# Designing an antibody Fv against HicA

The target is the HicA toxin of a toxin-antitoxin system from Clostridia.

Target sequence: MGYTFTWDDIEKICRKLGMKKQGKTAVWKGVGPDGIKRTCVIHAKHKGNIGSGLAQKIATRELGFSSVEEMYNFLKAI

Starting Fv, numbered sequentially along each chain: VH: EVQLVESGGGLVKPGGSLKLSCAASGFTFSDHIMSWVRQTPEKRLEWVAMITNILNYKYYPDSVKGRFTISRDNAKNTLYLQMSSLRSEDTAMYYCARSDDETDLTYWGQGTLVTVSA VL: DIQMTQSPASQSASLGESVTITCLASQTVSDNLAWYQQKPGKSPQLLIYAASSLADGVPSRFSGSGSGTKFSFKISSLQAEDFVSYYCQQQGSYPRTFGGGTKLEIK

Structure prediction before any mutation:
Amino acid sequence: MGYTFTWDDIEKICRKLGMKKQGKTAVWKGVGPDGIKRTCVIHAKHKGNIGSGLAQKIATRELGFSSVEEMYNFLKAI
Amino acid sequence: EVQLVESGGGLVKPGGSLKLSCAASGFTFSDHIMSWVRQTPEKRLEWVAMITNILNYKYYPDSVKGRFTISRDNAKNTLYLQMSSLRSEDTAMYYCARSDDETDLTYWGQGTLVTVSA
Amino acid sequence: DIQMTQSPASQSASLGESVTITCLASQTVSDNLAWYQQKPGKSPQLLIYAASSLADGVPSRFSGSGSGTKFSFKISSLQAEDFVSYYCQQQGSYPRTFGGGTKLEIK
Repeated sequence: MGYTFTWDDIEKICRKLGMKKQGKTAVWKGVGPDGIKRTCVIHAKHKGNIGSGLAQKIATRELGFSSVEEMYNFLKAI
Repeated sequence: EVQLVESGGGLVKPGGSLKLSCAASGFTFSDHIMSWVRQTPEKRLEWVAMITNILNYKYYPDSVKGRFTISRDNAKNTLYLQMSSLRSEDTAMYYCARSDDETDLTYWGQGTLVTVSA
Repeated sequence: DIQMTQSPASQSASLGESVTITCLASQTVSDNLAWYQQKPGKSPQLLIYAASSLADGVPSRFSGSGSGTKFSFKISSLQAEDFVSYYCQQQGSYPRTFGGGTKLEIK
């Protein structure tokens, strides 16, 4: 039912998408799977799983996947 | 050297079909978003199809949606445009174009001419 | 759809002068705006991306500015090879749309 992610997982996803960290900031920029310029903030110092609401926002609103499930399958294919 | 070479254009009657190809070389084809852009006889530029490299999302404007299909074969380094139900307003030079990281069209082919006439 | 209104449609100028071309978007596109040059018989070539960034190998006499809905493209110190056509394109929304073009002609 739910898909779980850590911030390390989000970083792996961003790297596989070809996104780039902006200097020393937590901000990553690049083009999502939907071909739109995207910005994602990665809170790398936080441990544990990302909450399901935030994971949904990251997947669809920040990165441009069609669903959290699509983002999860993308991660597992890395 | 990046090269994009379109082919498959020609004369076709209204209601007909045509499949365009774009042979790519000099870069890792599978890493790039690819587009078809056309230029009408009046010199207007119109974006008509795009396919993303991650997950192969496809996008079309309403003017061609349902009639045109973009596809890619990464093993053959080839982009395709299947056109059907062609109309006289589809007459144009059709360009294959490659996007870089900013989704800008940084490399364009020479174009292939499609003429739709009775 | 975002309509791009490019002006002027044509412009005459002399060598060494400067010209400015504008594009107005019907809705904000942030900085997602590119400028292309097209020489007769050739495909378009990217000059400016992200409203103001020069593409590789583009001379510094070309510049772009603006954000949101209003964008400008300037050529300073016009050279003979600059008297060709120019197009803007927004990339902030689908479908991607182009301006109507500007033909630059030598006086």

All structures and binding changes here are computed from predicted interfaces, not measured.

## The CDR-H2 loop

Q: What does heavy-chain Y57S/Y59M do to the starting design, our first parent? Y57 lies against target P33, D34 and E70 and hydrogen-bonds to E70 and the S66 backbone. Y59 rests on target D34 and bonds to its backbone.

A: The variant ranks worse, and the parent stays. No reliable pose emerges, but serine is probably too short to reach target E70, and methionine lacks tyrosine's hydroxyl.

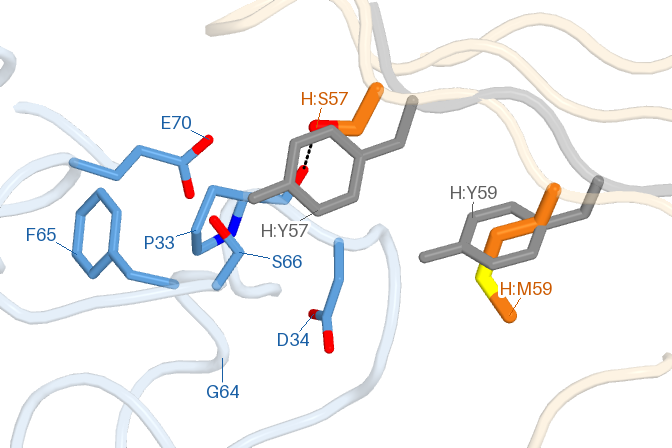
Heavy-chain Y57S/Y59M near target P33, D34, S66 and E70, with old side chains gray, new ones orange and target residues blue. Throughout, dashed lines are the polar contacts of just the one model drawn; the discussion ignores those that don't recur across predictions.

Q: How does heavy-chain L55H/Y59D/E102Q fare? L55 touches target P33, F65 and E70, Y59 bonds to the target's D34 backbone, and E102 in CDR-H3 forms a salt bridge with target K37.

A: Predicted affinity is far lower, so all three are dropped. The pose is uncertain, though each is a plausible liability: histidine brings polarity to a largely hydrophobic patch, aspartate could repel target D34, and glutamine gives up the charge that pairs with K37.

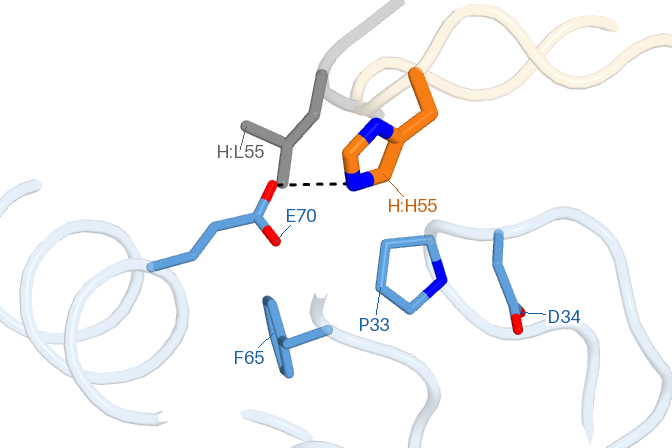
Heavy-chain L55H with target P33, D34, F65 and E70.

Q: What about heavy-chain I54L/L55F? I54 contacts target P33 and F74, while L55 covers P33, F65 and E70.

A: The ranking is essentially unchanged, and the parent is kept. Both positions hold their contacts, and F55 also reaches target F74. However, heavy-chain T52 loses target P33, including its backbone hydrogen bond, and Y59 no longer rests against target D34. The patch seems to accept other hydrophobic shapes, with gains and losses cancelling.

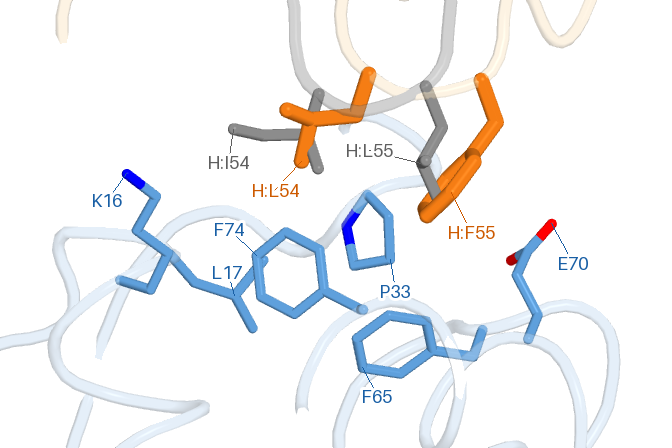
Heavy-chain I54L/L55F with target P33, F65, E70 and F74.

## Both chains around target V31 to K37

Q: What happens with heavy-chain I54F plus light-chain D31E/Y94D? I54 meets target P33 and F74. D31 in CDR-L1 pairs with target K37, and Y94 in CDR-L3 touches target I36 and hydrogen-bonds to the D34 backbone.

A: The calculation disfavors this set, which is discarded. Without a dependable pose the cause is open. Aspartate at light-chain 94 may be unwelcome beside acidic target D34, and the two larger side chains may fit less well.

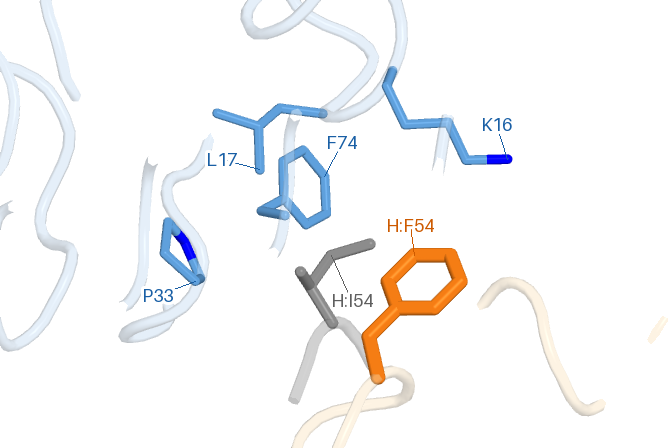
Heavy-chain I54F laid onto the parent's pose, with target K16, L17, P33 and F74.

Q: How about heavy-chain Y57F with light-chain Y94L? Y57 hydrogen-bonds to target E70 and the S66 backbone, and Y94 to the D34 backbone beside I36.

A: This pair is predicted to diminish binding and is not kept. Its placement is unresolved. Both replacements keep hydrophobic bulk but remove a hydroxyl, suggesting that at least one site needs a polar group.

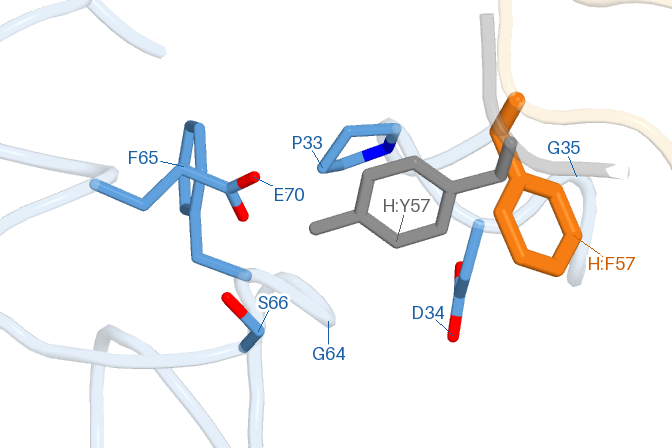
Heavy-chain Y57F with target P33, D34, S66 and E70.

Q: And heavy-chain Y57F/D101N with light-chain D31V? Y57 bonds to target S66 and E70, D101 in CDR-H3 only grazes target V31, and D31 forms a salt bridge with target K37.

A: It ranks worse, leaving the parent in place. The model cannot position it with confidence. Phenylalanine cannot supply the hydroxyl's bonds and valine cannot pair with lysine, so either could account for the drop.

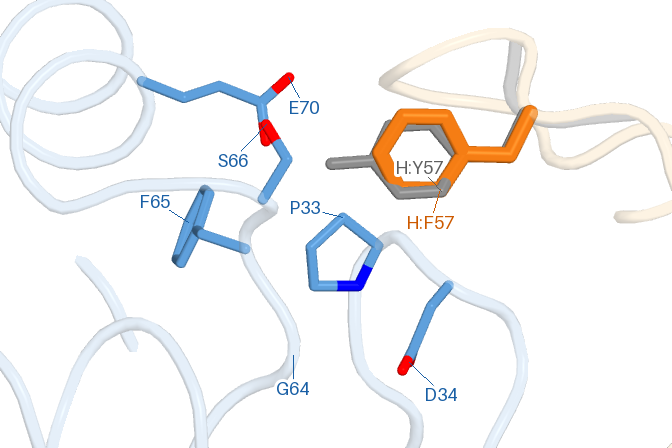
Heavy-chain Y57F laid onto the parent's pose, with target P33, D34, S66 and E70.

Q: What comes of heavy-chain D101Y with light-chain R96M? D101 has only slight contact with target V31, while R96 in CDR-L3 hydrogen-bonds to the target's G35 backbone.

A: The variant is predicted to bind worse and is set aside. There is no trustworthy pose, but methionine's side chain cannot donate a hydrogen bond as arginine's does. The tyrosine's share is unknown.

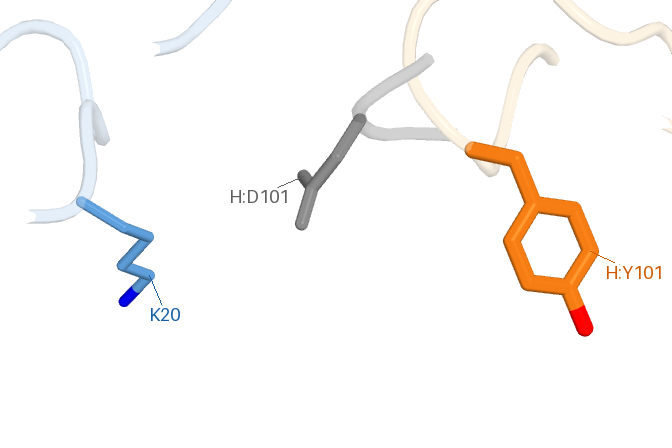
Heavy-chain D101Y with target K20.

Q: How does heavy-chain L55I/E102D/T103R compare? L55 sits against target P33, F65 and E70, E102 pairs with target K37, and T103 touches target V31.

A: Predicted affinity is lower, so the parent stands. The pose is again unclear. The shorter aspartate may reach target K37 poorly, arginine adds bulk and positive charge near that lysine, and isoleucine's branching may alter the fit.

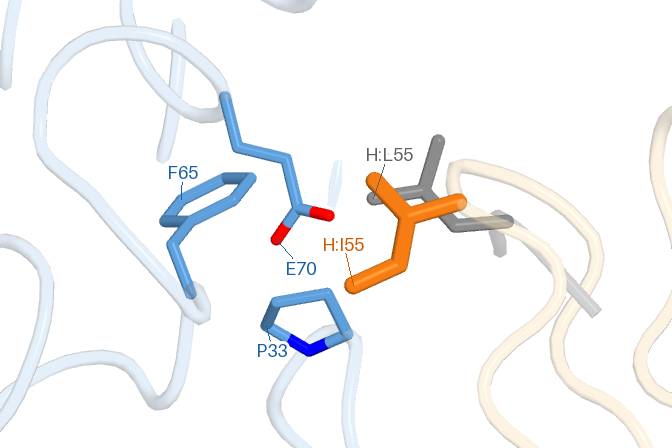
Heavy-chain L55I with target P33, F65 and E70.

## The target's P33 to G35 turn and its surroundings

Q: What follows from heavy-chain I33H/M50H with light-chain A50D? I33 brushes target V31 and G35, M50 brushes D34 and G35, and A50 in CDR-L2 has no consistent contact.

A: The variant ranks level with the parent and is not adopted. The pose shifts: H50 bonds to the target's P33 backbone and meets D34 and G35, D50 forms a salt bridge with K37, and H33 grazes L17. Heavy-chain I54 and L55 find new contacts, but T52 loses its bond to target P33 and L55 leaves that proline. The new interactions apparently just offset the lost ones.

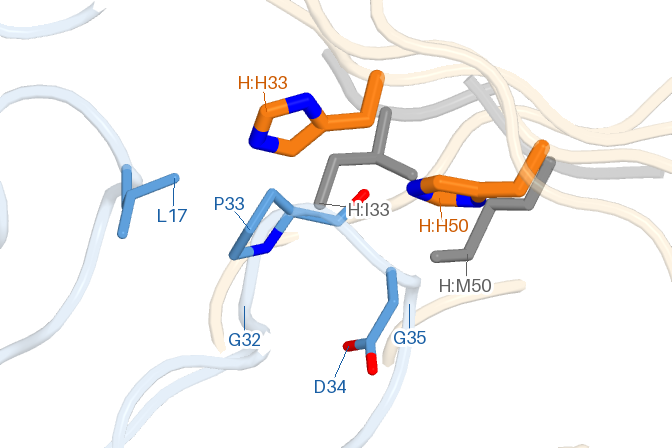
Heavy-chain I33H/M50H, with the parent laid onto the new pose, near target L17, P33, D34 and G35.

Q: What does heavy-chain T52W/E102W with light-chain D31K do? T52 nestles against target P33 and D34 and bonds to the P33 backbone. E102 and D31 both pair with target K37.

A: The calculation strongly disfavors it, and it is dropped. No convincing pose is found. Target K37 loses its acidic partners and probably faces another lysine, while tryptophan may be too large for threonine's spot.

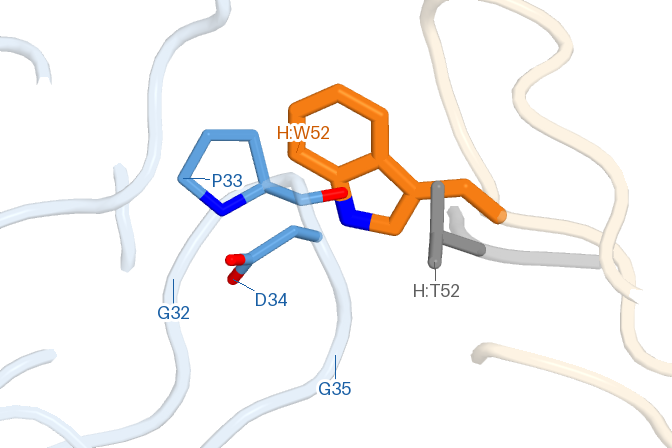
Heavy-chain T52W laid onto the parent's pose, with target G32, P33, D34 and G35.

Q: How does heavy-chain I54L/Y57N perform? I54 touches target P33 and F74, and Y57 spans P33 and D34 to bond with S66 and E70.

A: It ranks worse, with no settled pose, and the parent remains. I54L was tolerated alongside L55F, so suspicion falls on asparagine, which is polar but perhaps too short to reach target E70.

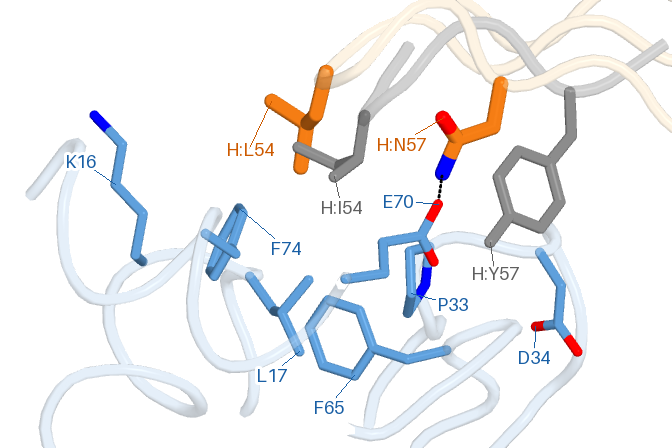
Heavy-chain I54L/Y57N with target P33, D34, E70 and F74.

Q: What about light-chain Y94N/R96K? Y94 contacts target I36 and bonds to the D34 backbone, and R96 bonds to the G35 backbone.

A: Predicted affinity is far higher, and this becomes the parent. N94 and K96 preserve the same contacts, while heavy-chain Y57 gains contact with target F65 and S66, including another hydrogen bond to S66. Smaller hydrogen-bond donors may let the Fv settle closer, although neither replacement can be credited alone.

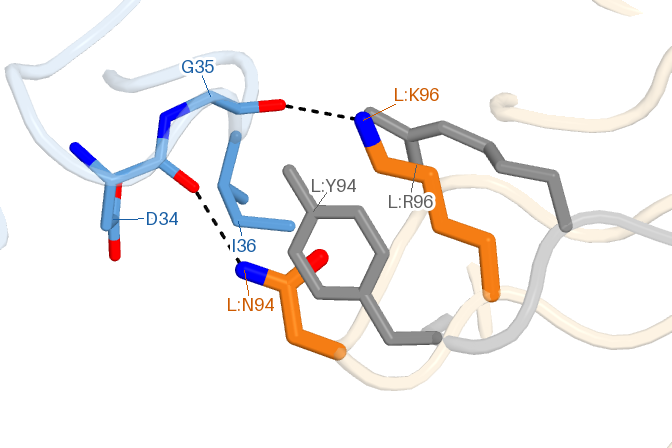
Light-chain Y94N/R96K with target D34, G35 and I36.

Q: On this parent, how does heavy-chain I33M/Y57F with light-chain N32Q fare? I33 skims target V31 and G35, Y57 bonds to target S66 and E70 amid P33, D34 and F65, and N32 bonds to target K37.

A: It is predicted to bind far worse and is discarded. M33 sits more firmly against target V31 and G35, but F57 touches only P33 and F74, and Q32 meets K37 without a hydrogen bond. Heavy-chain T52 also loses its bond to target P33. The added nonpolar contact seems a poor exchange for these polar links.

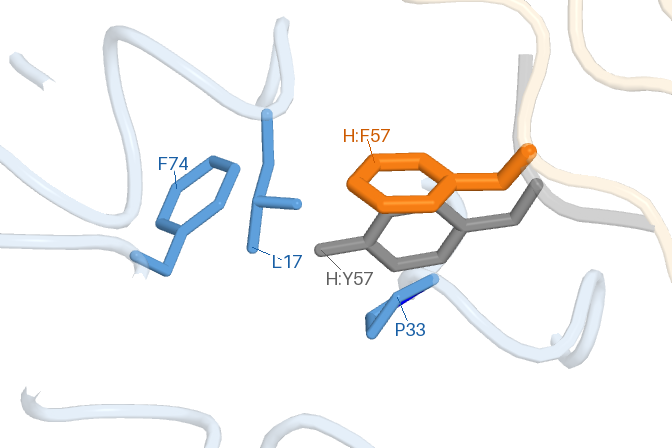
Heavy-chain Y57F, with the parent laid onto the new pose, near target L17, P33 and F74.

Q: What results from heavy-chain T52L/D101W with light-chain N94S? T52 touches target P33 and D34 and bonds to the P33 backbone, D101 grazes target V31, and N94 bonds to the target's D34 backbone beside I36.

A: The variant ranks far worse, so the parent stays. W101 spreads over target K29, G30, V31 and K37 and bonds to the G30 backbone, and S94 keeps its predecessor's contacts. Yet L52 loses the hydrogen bond, the pose shifts, and heavy-chain I54 and L55 leave target F74 and F65. A new patch probably does not repay dislodging CDR-H2.

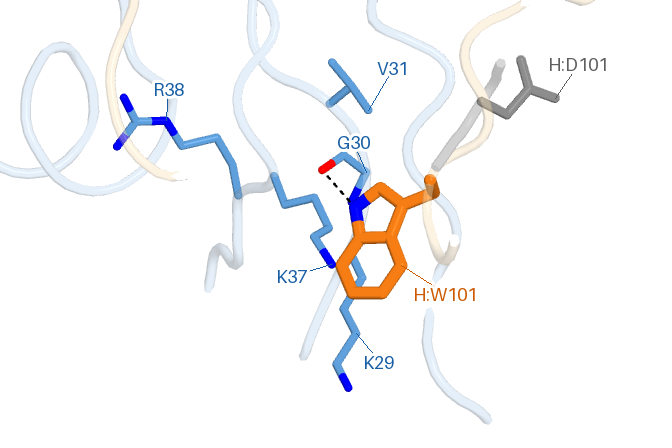
Heavy-chain D101W with target K29, G30, V31 and K37.

## Target E70, F74 and I36

Q: What does heavy-chain H32Y/Y57K with light-chain Q91L bring? H32 in CDR-H1 has no regular target contact, Y57 touches target P33, D34 and F65 and bonds to S66 and E70, and Q91 just reaches target I36.

A: The set is predicted to boost binding and joins light-chain Y94N/R96K in the new parent. K57 lies along target P33 and forms a salt bridge with E70, giving up the S66 bonds. Y32 stays clear of the target and L91 remains marginal, while heavy-chain I54 loses target L17 and light-chain N94 loses target I36. The charge pair is the likeliest source of the gain, though no variant isolates it.

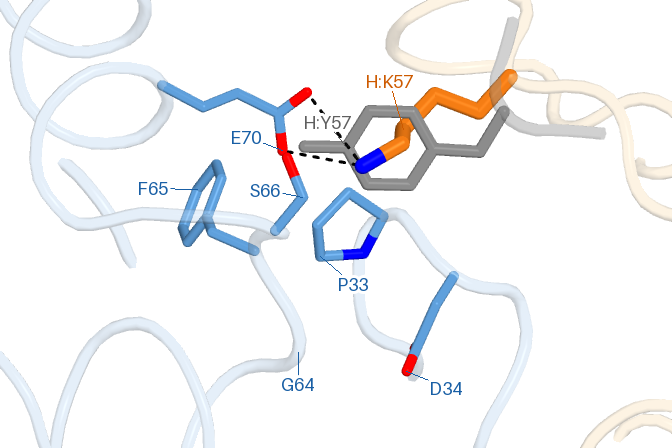
Heavy-chain Y57K with target P33, D34, S66 and E70.

Q: How does heavy-chain I54V with light-chain L91I/G92R compare? I54 rests on target F74, while L91 and G92 only brush target I36.

A: The calculation disfavors it, and the parent is retained. V54 keeps target F74 and adds L17, and I91 and R92 remain peripheral. However, light-chain D31 and N32 lose their bonds to target K37, and heavy-chain T103 loses target V31 as D101 picks it up. The arginine's charge may disturb the K37 site.

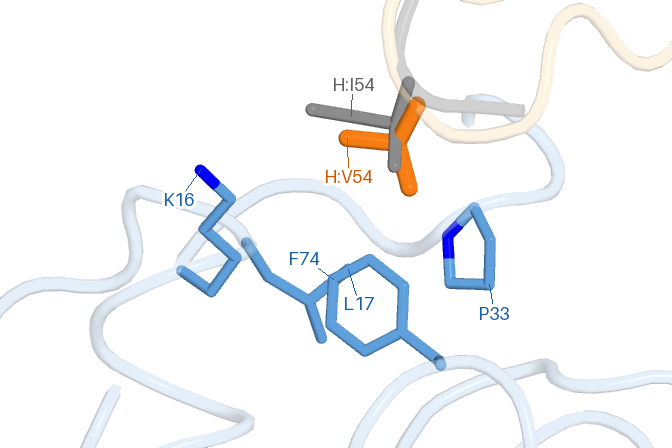
Heavy-chain I54V with target K16, L17, P33 and F74.

## The interface as a whole

The best design carries heavy-chain H32Y/Y57K and light-chain Q91L/Y94N/R96K. It ranks far better than the start, with moderate confidence in its predicted interface.

Final Fv: VH: EVQLVESGGGLVKPGGSLKLSCAASGFTFSDYIMSWVRQTPEKRLEWVAMITNILNKKYYPDSVKGRFTISRDNAKNTLYLQMSSLRSEDTAMYYCARSDDETDLTYWGQGTLVTVSA VL: DIQMTQSPASQSASLGESVTITCLASQTVSDNLAWYQQKPGKSPQLLIYAASSLADGVPSRFSGSGSGTKFSFKISSLQAEDFVSYYCQQLGSNPKTFGGGTKLEIK

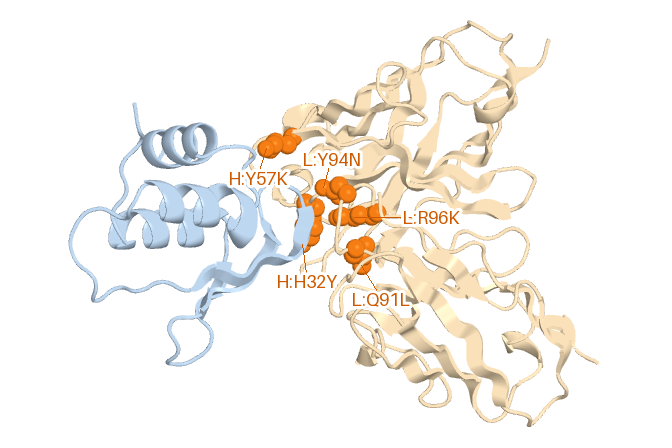
The final complex, with the target pale blue, the Fv pale orange and side chains that differ from the start as orange spheres.

The predictions favor hydrogen-bond donors along the target's P33 to G35 backbone: threonine at heavy-chain 52, asparagine at light-chain 94 and lysine at light-chain 96. Target E70 suits a long side chain with a polar tip at heavy-chain 57, lysine in the best design. Target K37 suits acidic heavy-chain E102 and light-chain D31, supported by light-chain N32. Hydrophobic heavy-chain 54 and 55 cover target F65 and F74, while heavy-chain Y59 rests on target D34 and T103 on target V31.

Since every trial combines replacements, the warnings are inferences. The predictions argue against short or wholly nonpolar side chains at heavy-chain 57, bulk at heavy-chain 52, acids beside target D34, and lost acids or added positive charge near target K37. They favor extra contacts only when the existing anchors stay in place.